The target was antibiotic biosynthesis monooxygenase from Sphingomonas, possibly represented by a single domain.

Target sequence: MDGARFLRIGGRFMPRHRGGQVMLIVTGAVIAAPDTVDTIVAEAARHVAQSRTERGCIAHAWHRDPDDPLRIVFLERWTDMAALRTHFAHPGSARFMTTMRGHAQAIEPIEIFEAMPVAP

Starting nanobody (VHH), numbered sequentially along the chain: QVQLQESGGGLVQAGGSLRLSCAASGGTAVIFHMAWFRQAPGKAREFAAGIGVFSGSTDYEDSVKGRFTISRDNAKNTMYLQMNSLKPEDTAVYYCAADTGGRGTVGRKPSDYDYWGKGTQVTVSS

Here is the predicted structure of the unmutated complex.
């Protein structure tokens, strides 16, 4: 267990997660069409904002892929699987997925990884 | 890539029971829903039962409701279909299907599922 109490992330100080160096990283992406990208981005923003309020959500973000402006990428960090299962069961997650299926040309599979910080 | 392997099919007399299993392995994609579809000779592949991996919600085609029970063992990454009070019209190849693209609810159409097993034959004799 390192002795640091805080990390600097994106210009903010974040407390280190005590007792659980293992966390979960979630990746995903959707491929929009030119006429649906605004709808997809609006729902992505709403979903991310809701996700950030959930217990165990360390980080949740969406981004446009700079090499493909129709590809919307998601990156998430969660404390444990119980938190992530609650998130996947949340009605807001169901709304998000329904919107993506109705508007995206393709949905890349969501993947979950166990991860630990490593020292450089 | 996700691989699905069905087992537990066979020949059974009307009124009997069978338990089908579908083990999921391979790939890193998250499975959000799993389902059993069935296909009788000369017919389209039809939804029988489905389960939300995280929500635990279940859905059943009307003709099997009350007789079939879908369940899942998360530790074994395996879905089950307990089929009781079997009838000759339940005779079909039963397919396991998985949704990795994410849905809000259990889907009833084959196009709602990304991965499929090869099927297991269930034959109910009168």
């Amino acid at each position: 267990m390192d002795g640091a109490r805080f990390l600097r992330i994106g210009g903010r100080f974040m407390p280190r997660h005590r007792g659980g160096q293992v966390m979960l990283i979630v990746t995903g992406a959707v491929i929009a069409a030119p006429d649906t990208v605004d709808t997809i981005v609006a729902e992505a923003a709403r979903h991310v904002a809701q996700s950030r309020t959930e217990r165990g959500c360390i980080a949740h973000a969406w981004h446009r892929d700079p090499d493909d402006p129709l590809r919307i990428v998601f990156l998430e960090r969660w404390t444990d699987m119980a938190a992530l299962r609650t998130h996947f069961a949340h009605p807001g997650s169901a709304r998000f997925m329904t919107t993506m299926r109705g508007h995206a040309q393709a949905i890349e599979p969501i993947e979950i990884f166990e991860a630990m910080p490593v020292a450089p | 890539q996700v691989q699905l392997q069905e087992s537990g099919g066979g020949l059974v007399q009307a009124g009997g029971s069978l338990r089908l299993s579908c083990a999921a392995s391979g790939g890193t994609a998250v499975i959000f829903h799993m389902a059993w579809f069935r296909q009788a000779p000369g017919k389209a592949r039809e939804f029988a039962a489905g389960i939300g991996v995280f929500s635990g919600s279940t859905d059943y085609e009307d003709s099997v409701k009350g007789r079939f029970t879908i369940s899942r063992d998360n530790a074994k990454n395996t879905m089950y279909l307990q089929m009781n009070s079997l009838k000759p019209e339940d005779t079909a190849v039963y397919y396991c299907a998985a949704d990795t693209g994410g849905r809000g609810t259990v889907g009833r159409k084959p196009s709602d599922y990304d991965y499929w097993g090869k099927g297991t034959q269930v034959t109910v004799s009168s």

All structures and binding outcomes were computed predictions, not measurements.

## Round 1

With G101N, the starting design, which served as the first reference, was predicted to remain the better binder. Gly101 in the binder's CDR3 had only grazed target Met97, Arg101 and Ile107. The variant could not be placed reliably on the target, leaving the cause unclear.

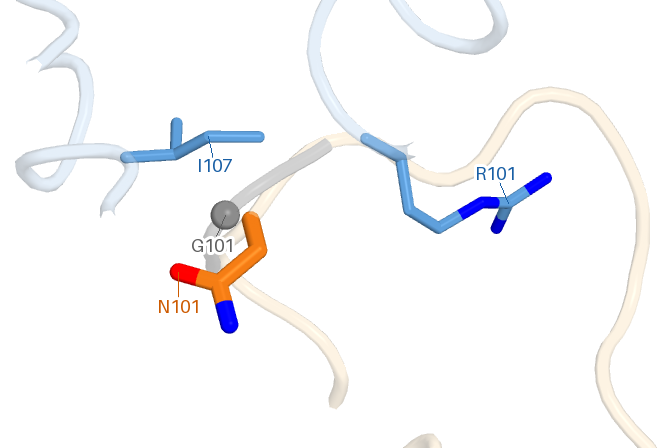
G101N near target Arg101 and Ile107, with the old side chain gray, the new one orange and target residues blue. Here and below, any dashes link polar atoms that lie close in one sampled model; some don't hold up in repeat predictions, and the text doesn't count them.

## Round 2

Set against the reference, G102P performed far better in the predictions and was carried forward. Gly102 in CDR3 had formed a backbone hydrogen bond to target Arg101, whereas proline packed against target Met97, Ile107 and Ile110. Covering this hydrophobic patch, and perhaps stiffening the loop, apparently outweighed the lost bond.

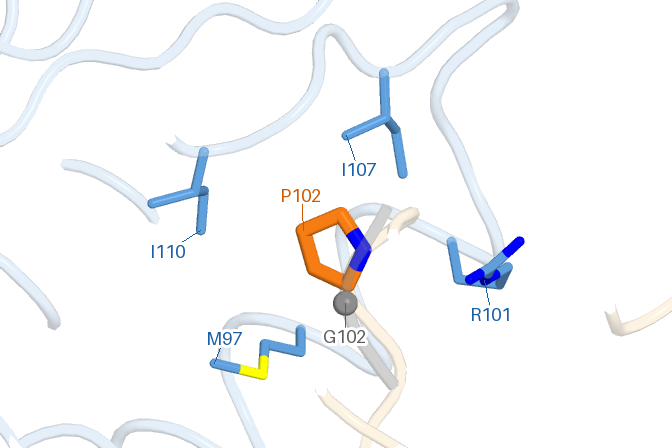
G102P with target Met97, Arg101, Ile107 and Ile110.

## Round 3

For the F32W variant, predicted binding was far worse. Tryptophan at this CDR1 position met the same target residues as phenylalanine, namely Phe88, Met97 and Ile110, but binder Ala29 lost its packing on target Pro109. The larger ring may have displaced the loop without reaching new partners.

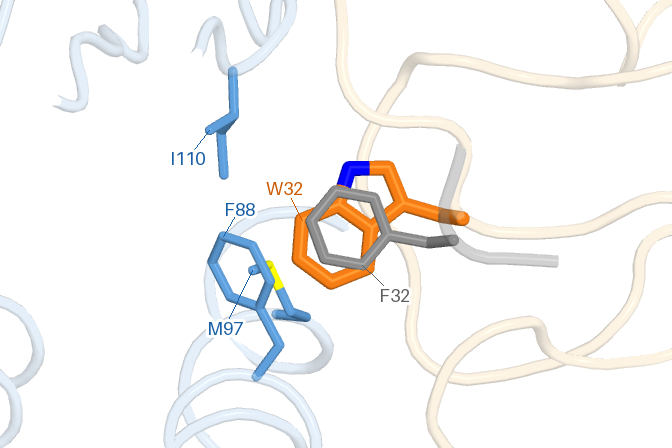
F32W with target Phe88, Met97 and Ile110.

## Round 4

The model indicated that F54Y greatly weakened the interface. Phe54 in CDR2 had rested on the target's helical residues Arg85, Phe88 and Ala89, and the variant had no dependable bound arrangement. The added hydroxyl may have lacked room or a hydrogen-bonding partner.

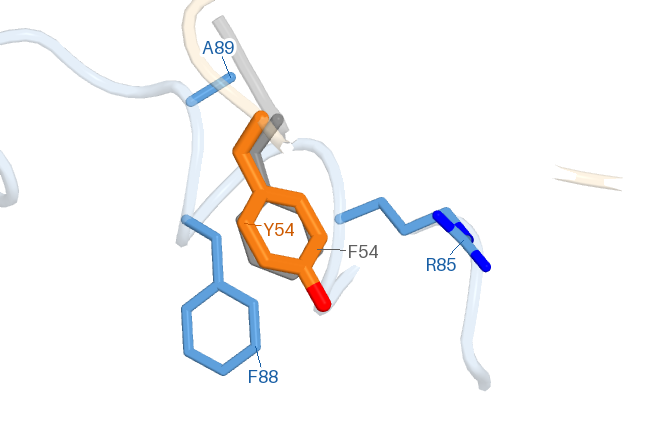
F54Y with target Arg85, Phe88 and Ala89.

## Round 5

Introducing T28D was predicted to leave the reference much the stronger binder. Thr28 in CDR1 had packed against and hydrogen-bonded to Glu111 on a target strand. The variant's position was uncertain, but repulsion between the new carboxylate and that glutamate was a plausible cause.

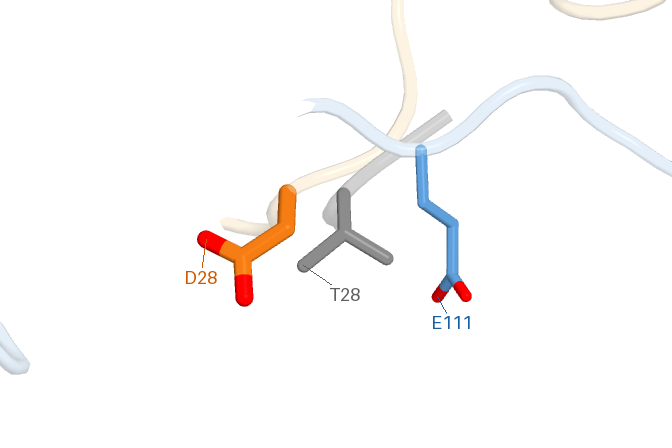
T28D beside target Glu111.

## Round 6

The pair F32L/P102A fell far below the reference in predicted binding. Binder Phe32 had contacted target Phe88, Met97 and Ile110, and binder Pro102 had shared the last two while also reaching Ile107. No reliable complex emerged. Shrinking both side chains probably underfilled the hydrophobic patch, although their effects could not be separated.

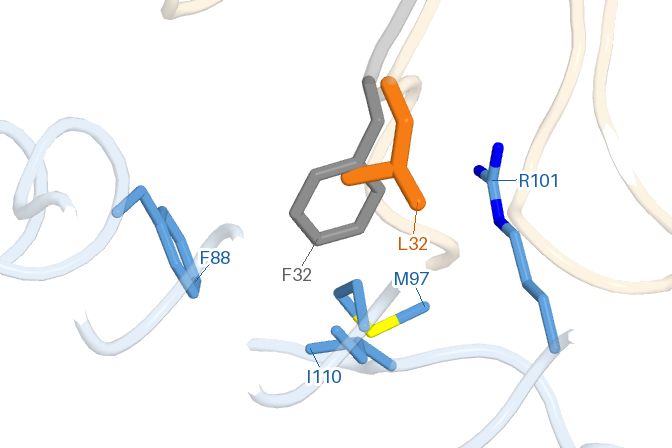
F32L, from F32L/P102A, with target Phe88, Met97, Arg101 and Ile110.

## Round 7

For S55T/R103L, the interface was predicted to be far stronger, and this variant became the reference. In CDR2, Thr55 packed against target Ala89, which serine had only brushed. In CDR3, Leu103 kept the packing that arginine had made on target Arg101 without bringing a second positive charge close to it. Added packing and relieved repulsion may both have helped, even though binder Pro102 lost contact with target Ile107. Neither mutation was tested alone.

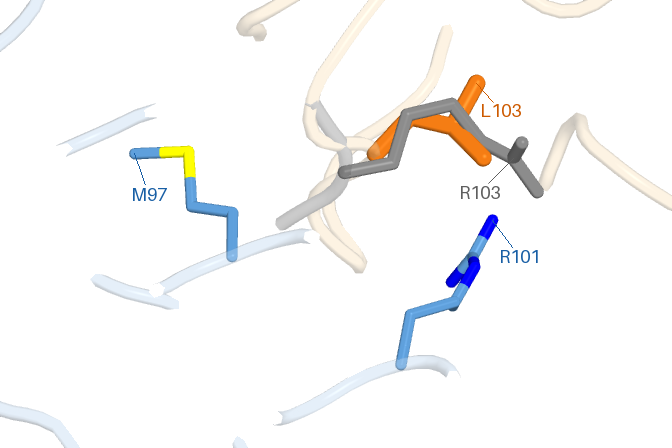
R103L, from S55T/R103L, with target Met97 and Arg101.

## Round 8

According to the model, P102M strengthened the interface, and it was retained. Proline in CDR3 had been packing on target Met97 and Ile110. Methionine kept these and also reached target Val30, Phe96, Met100 and Ile107, suggesting that its long, flexible side chain filled a hydrophobic pocket between helix and strands. Binder Thr100 also gained packing on target Pro109, and binder Gly101 a backbone hydrogen bond to target Arg101.

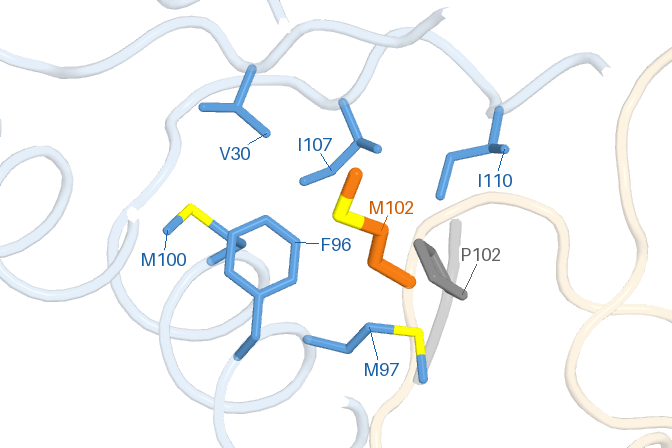
P102M with target Val30, Phe96, Met97, Met100, Ile107 and Ile110.

## Round 9

With V30L in place, the binder was expected to trail the reference by a wide margin. Like valine, leucine at this CDR1 position formed a backbone-to-backbone hydrogen bond with target Ile110 and packed on Ile110 and Ile112. It exchanged target Glu111 for Phe88, while binder Thr100 left target Pro109. Compact, β-branched valine may have suited the strand edge better, although these modest shifts did not fully explain so large a decline.

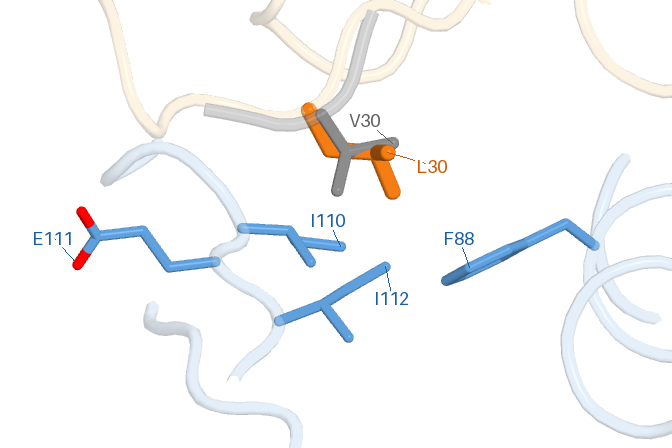
V30L with target Phe88, Ile110, Glu111 and Ile112.

## Round 10

T28N roughly matched the reference in predicted binding and was not adopted. Asparagine in CDR1 still packed on target Glu111 but lacked threonine's hydrogen bond, and the contact between binder Thr100 and target Pro109 disappeared. Both interactions therefore seemed dispensable. Since asparagine resembles aspartate in size, the result pointed to charge as the problem in round 5.

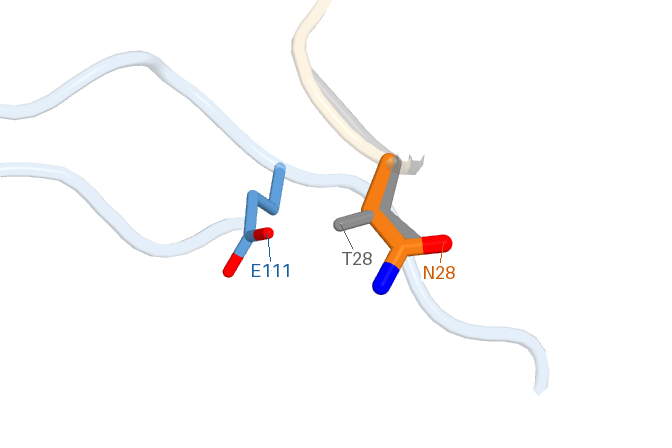
T28N beside target Glu111.

## Round 11

The F54P/D99S variant was predicted to bind far more weakly. Pro54 in CDR2 still contacted target Arg85, Phe88 and Ala89, but Ser99 in CDR3 gave up aspartate's salt bridge and scarcely reached target Arg101. Binder Phe32 also lost target Met97, and binder Met102 lost target Val30 and Phe96. The broken salt bridge was a likely contributor, though proline's share was unresolved.

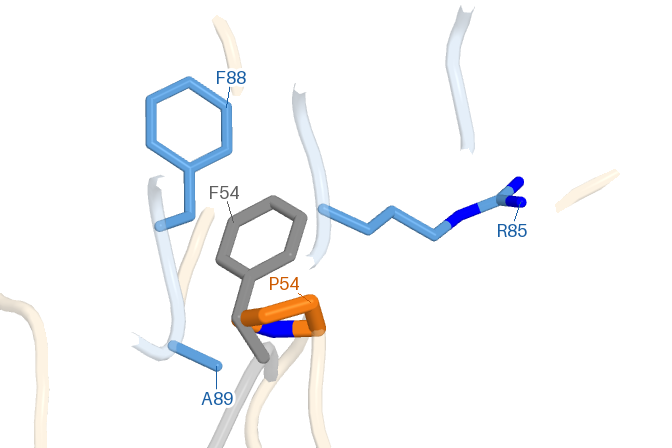
F54P, from F54P/D99S, with target Arg85, Phe88 and Ala89.

## Round 12

Modelling showed H33Q/M102G weakening the interface sharply. Neither histidine nor glutamine at CDR1 position 33 touched the target consistently. Gly102 in CDR3 vacated the methionine's pocket and only skimmed target Met97 and Arg101. Binder Thr100 and Gly101 also lost their contacts with target Pro109 and Arg101, respectively. The empty pocket was the likelier cause, but an indirect effect of H33Q could not be excluded.

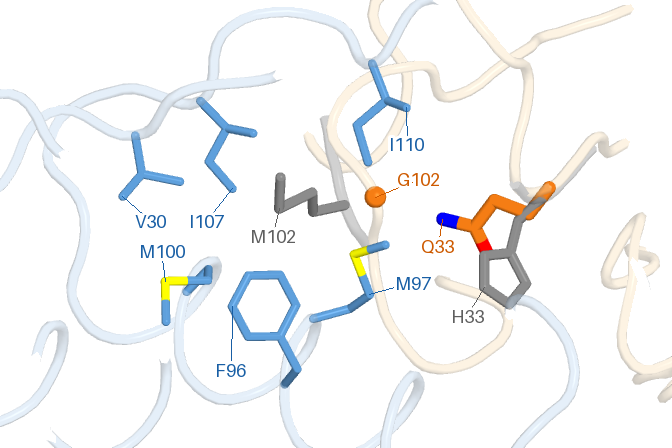
H33Q/M102G with target Val30, Phe96, Met97, Met100, Ile107 and Ile110.

## Round 13

Making D99L was predicted to leave the reference far ahead. Leucine in CDR3 could not replace the salt bridge to target Arg101 and made little contact with it. Binder Gly101 lost its backbone hydrogen bond to the same arginine, while binder Thr100 and Met102 lost target Pro109 and Val30, respectively. This single mutation suggested that the charge pair helped position the surrounding loop.

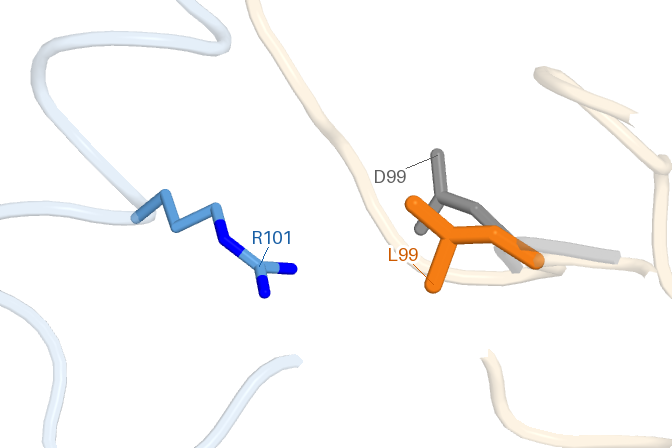
D99L near target Arg101.

## Round 14

Relative to the reference, F54I/M102Y performed far worse in the predictions. Ile54 in CDR2 kept target Phe88 but lost Arg85 and Ala89. Tyr102 in CDR3 lay against target Arg101 instead of entering the pocket, perhaps because its ring was too bulky and rigid. Binder Leu103 gained target Met97, but binder Phe32 lost it, binder Thr100 left target Pro109, and binder Asp112 lost a backbone hydrogen bond to target Arg101. Either mutation could have driven the decline.

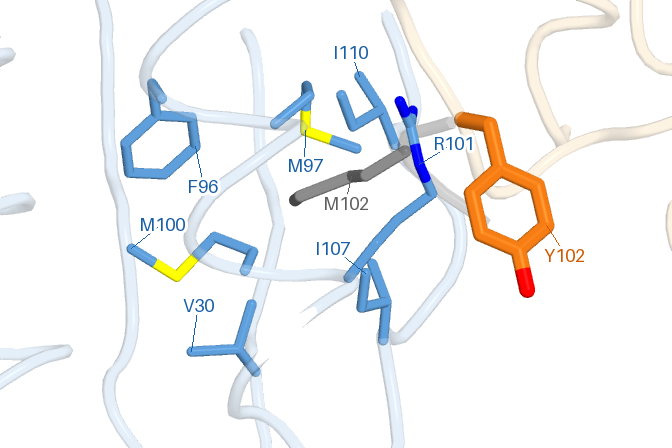
M102Y, from F54I/M102Y, with target Val30, Phe96, Met97, Met100, Arg101, Ile107 and Ile110.

## Round 15

For T28N/G101L, predicted binding was about the same, so the reference stayed. Asn28 again packed on target Glu111 without a hydrogen bond. Leu101 in CDR3 preserved the backbone bond to target Arg101 and added packing on target Ile107 and Pro109, possibly offset by binder Thr100 and Met102 losing target Pro109 and Val30, respectively. Glycine was thus apparently not required at position 101 in this background.

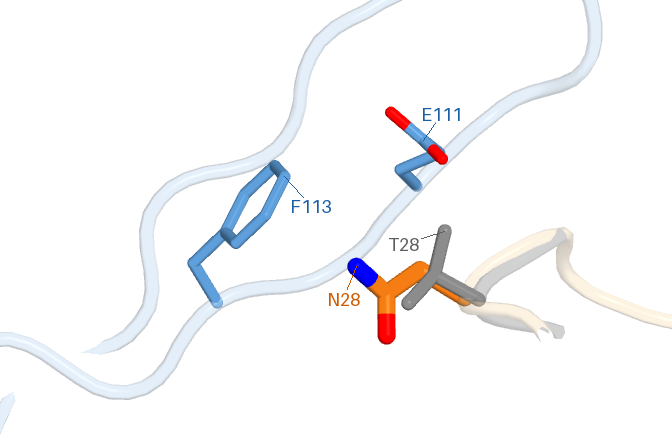
T28N, from T28N/G101L, with target Glu111 and Phe113.

## Round 16

The model suggested that V53W weakened the interface. Neither residue at this CDR2 position made lasting contact with the target. Binder Thr100 and Met102 again lost target Pro109 and Val30, but the same losses had been tolerated in round 15, so the contacts did not explain the result.

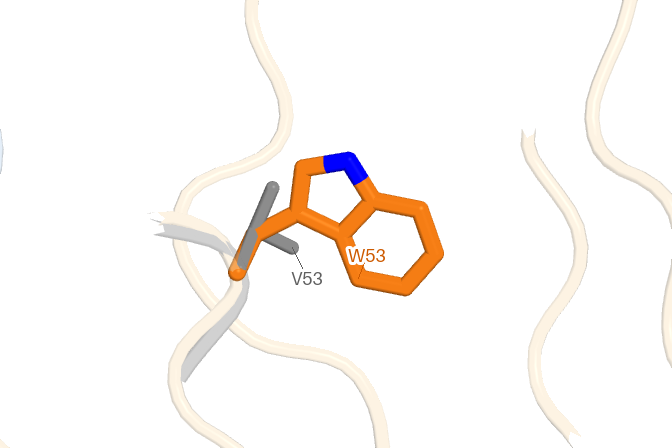
V53W, with no target residue near enough to be drawn.

## Round 17

With D99Y, the reference was expected to remain by far the better binder. Tyrosine in CDR3 made no persistent target contact, removing the salt bridge to target Arg101, and binder residues 100 to 102 lost the same contacts as with D99L. An aromatic ring appeared no more able than leucine to stand in for the negative charge.

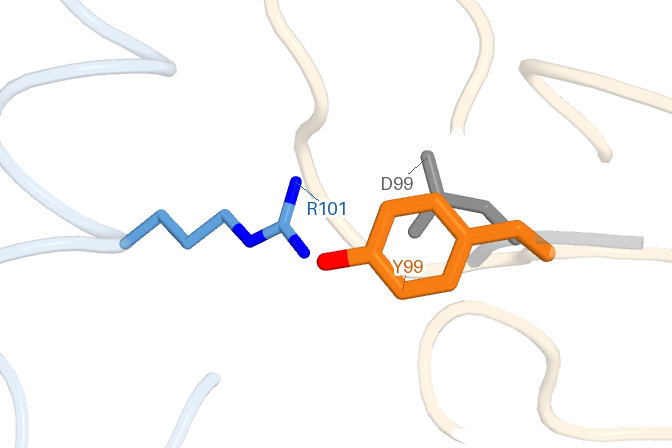
D99Y near target Arg101.

## Round 18

G104R stood far below the reference in predicted binding. Gly104 in CDR3 had lain lightly against the target helix at Ala94, Met97 and Thr98. Arginine packed on and hydrogen-bonded to Thr98, but the salt bridge between binder Asp99 and target Arg101 broke, and binder Met102 lost target Val30 and Met100. The large cationic side chain apparently disturbed interactions worth more than those it added.

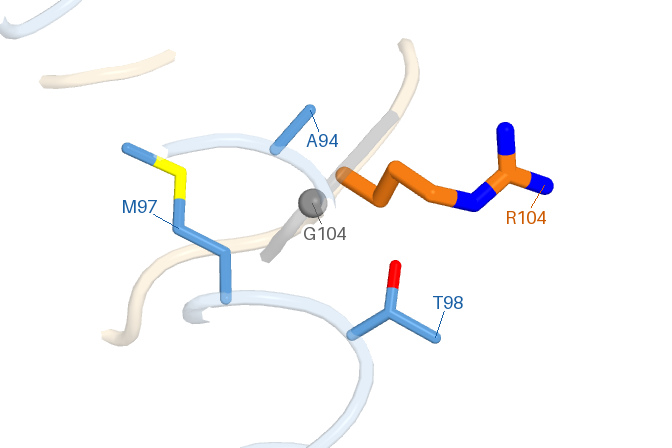
G104R with target Ala94, Met97 and Thr98.

## Final design and target preferences

The best design came from round 8 and differed from the start by S55T/G102M/R103L. It was predicted to bind far better than the starting nanobody, with a confidently modelled interface.

Final sequence: QVQLQESGGGLVQAGGSLRLSCAASGGTAVIFHMAWFRQAPGKAREFAAGIGVFTGSTDYEDSVKGRFTISRDNAKNTMYLQMNSLKPEDTAVYYCAADTGMLGTVGRKPSDYDYWGKGTQVTVSS

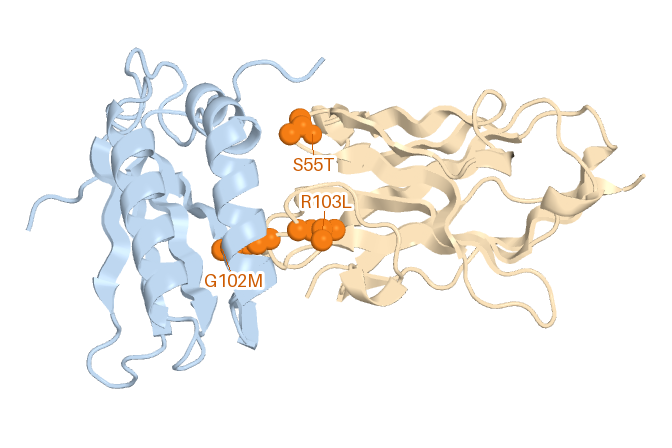
The final complex, with the target pale blue, the binder pale orange and side chains differing from the start shown as orange spheres.

The predictions favored a hydrophobic core with a charge pair beside it. Binder position 102 did best with flexible methionine in the pocket formed by target Val30, Phe96, Met97, Met100, Ile107 and Ile110. Binder Asp99 supplied the negative partner for target Arg101, and every variant replacing it fared far worse. Uncharged Leu103 beside that arginine and Thr55 against target Ala89 were favored as a pair.

Phenylalanine was preferred at binder position 32, against target Phe88, Met97 and Ile110, and at position 54, against target Arg85, Phe88 and Ala89. Compact valine suited binder position 30, whose backbone paired with target Ile110, and either neutral threonine or asparagine served at position 28.

The predictions disfavored a negative charge beside target Glu111, larger side chains at binder positions 30, 32, 53 and 54, and arginine at 104. Asparagine at binder position 101 was disfavored in the starting design, although leucine was later tolerated there. New contacts were not enough when they came at the expense of the filled pocket or the salt bridge.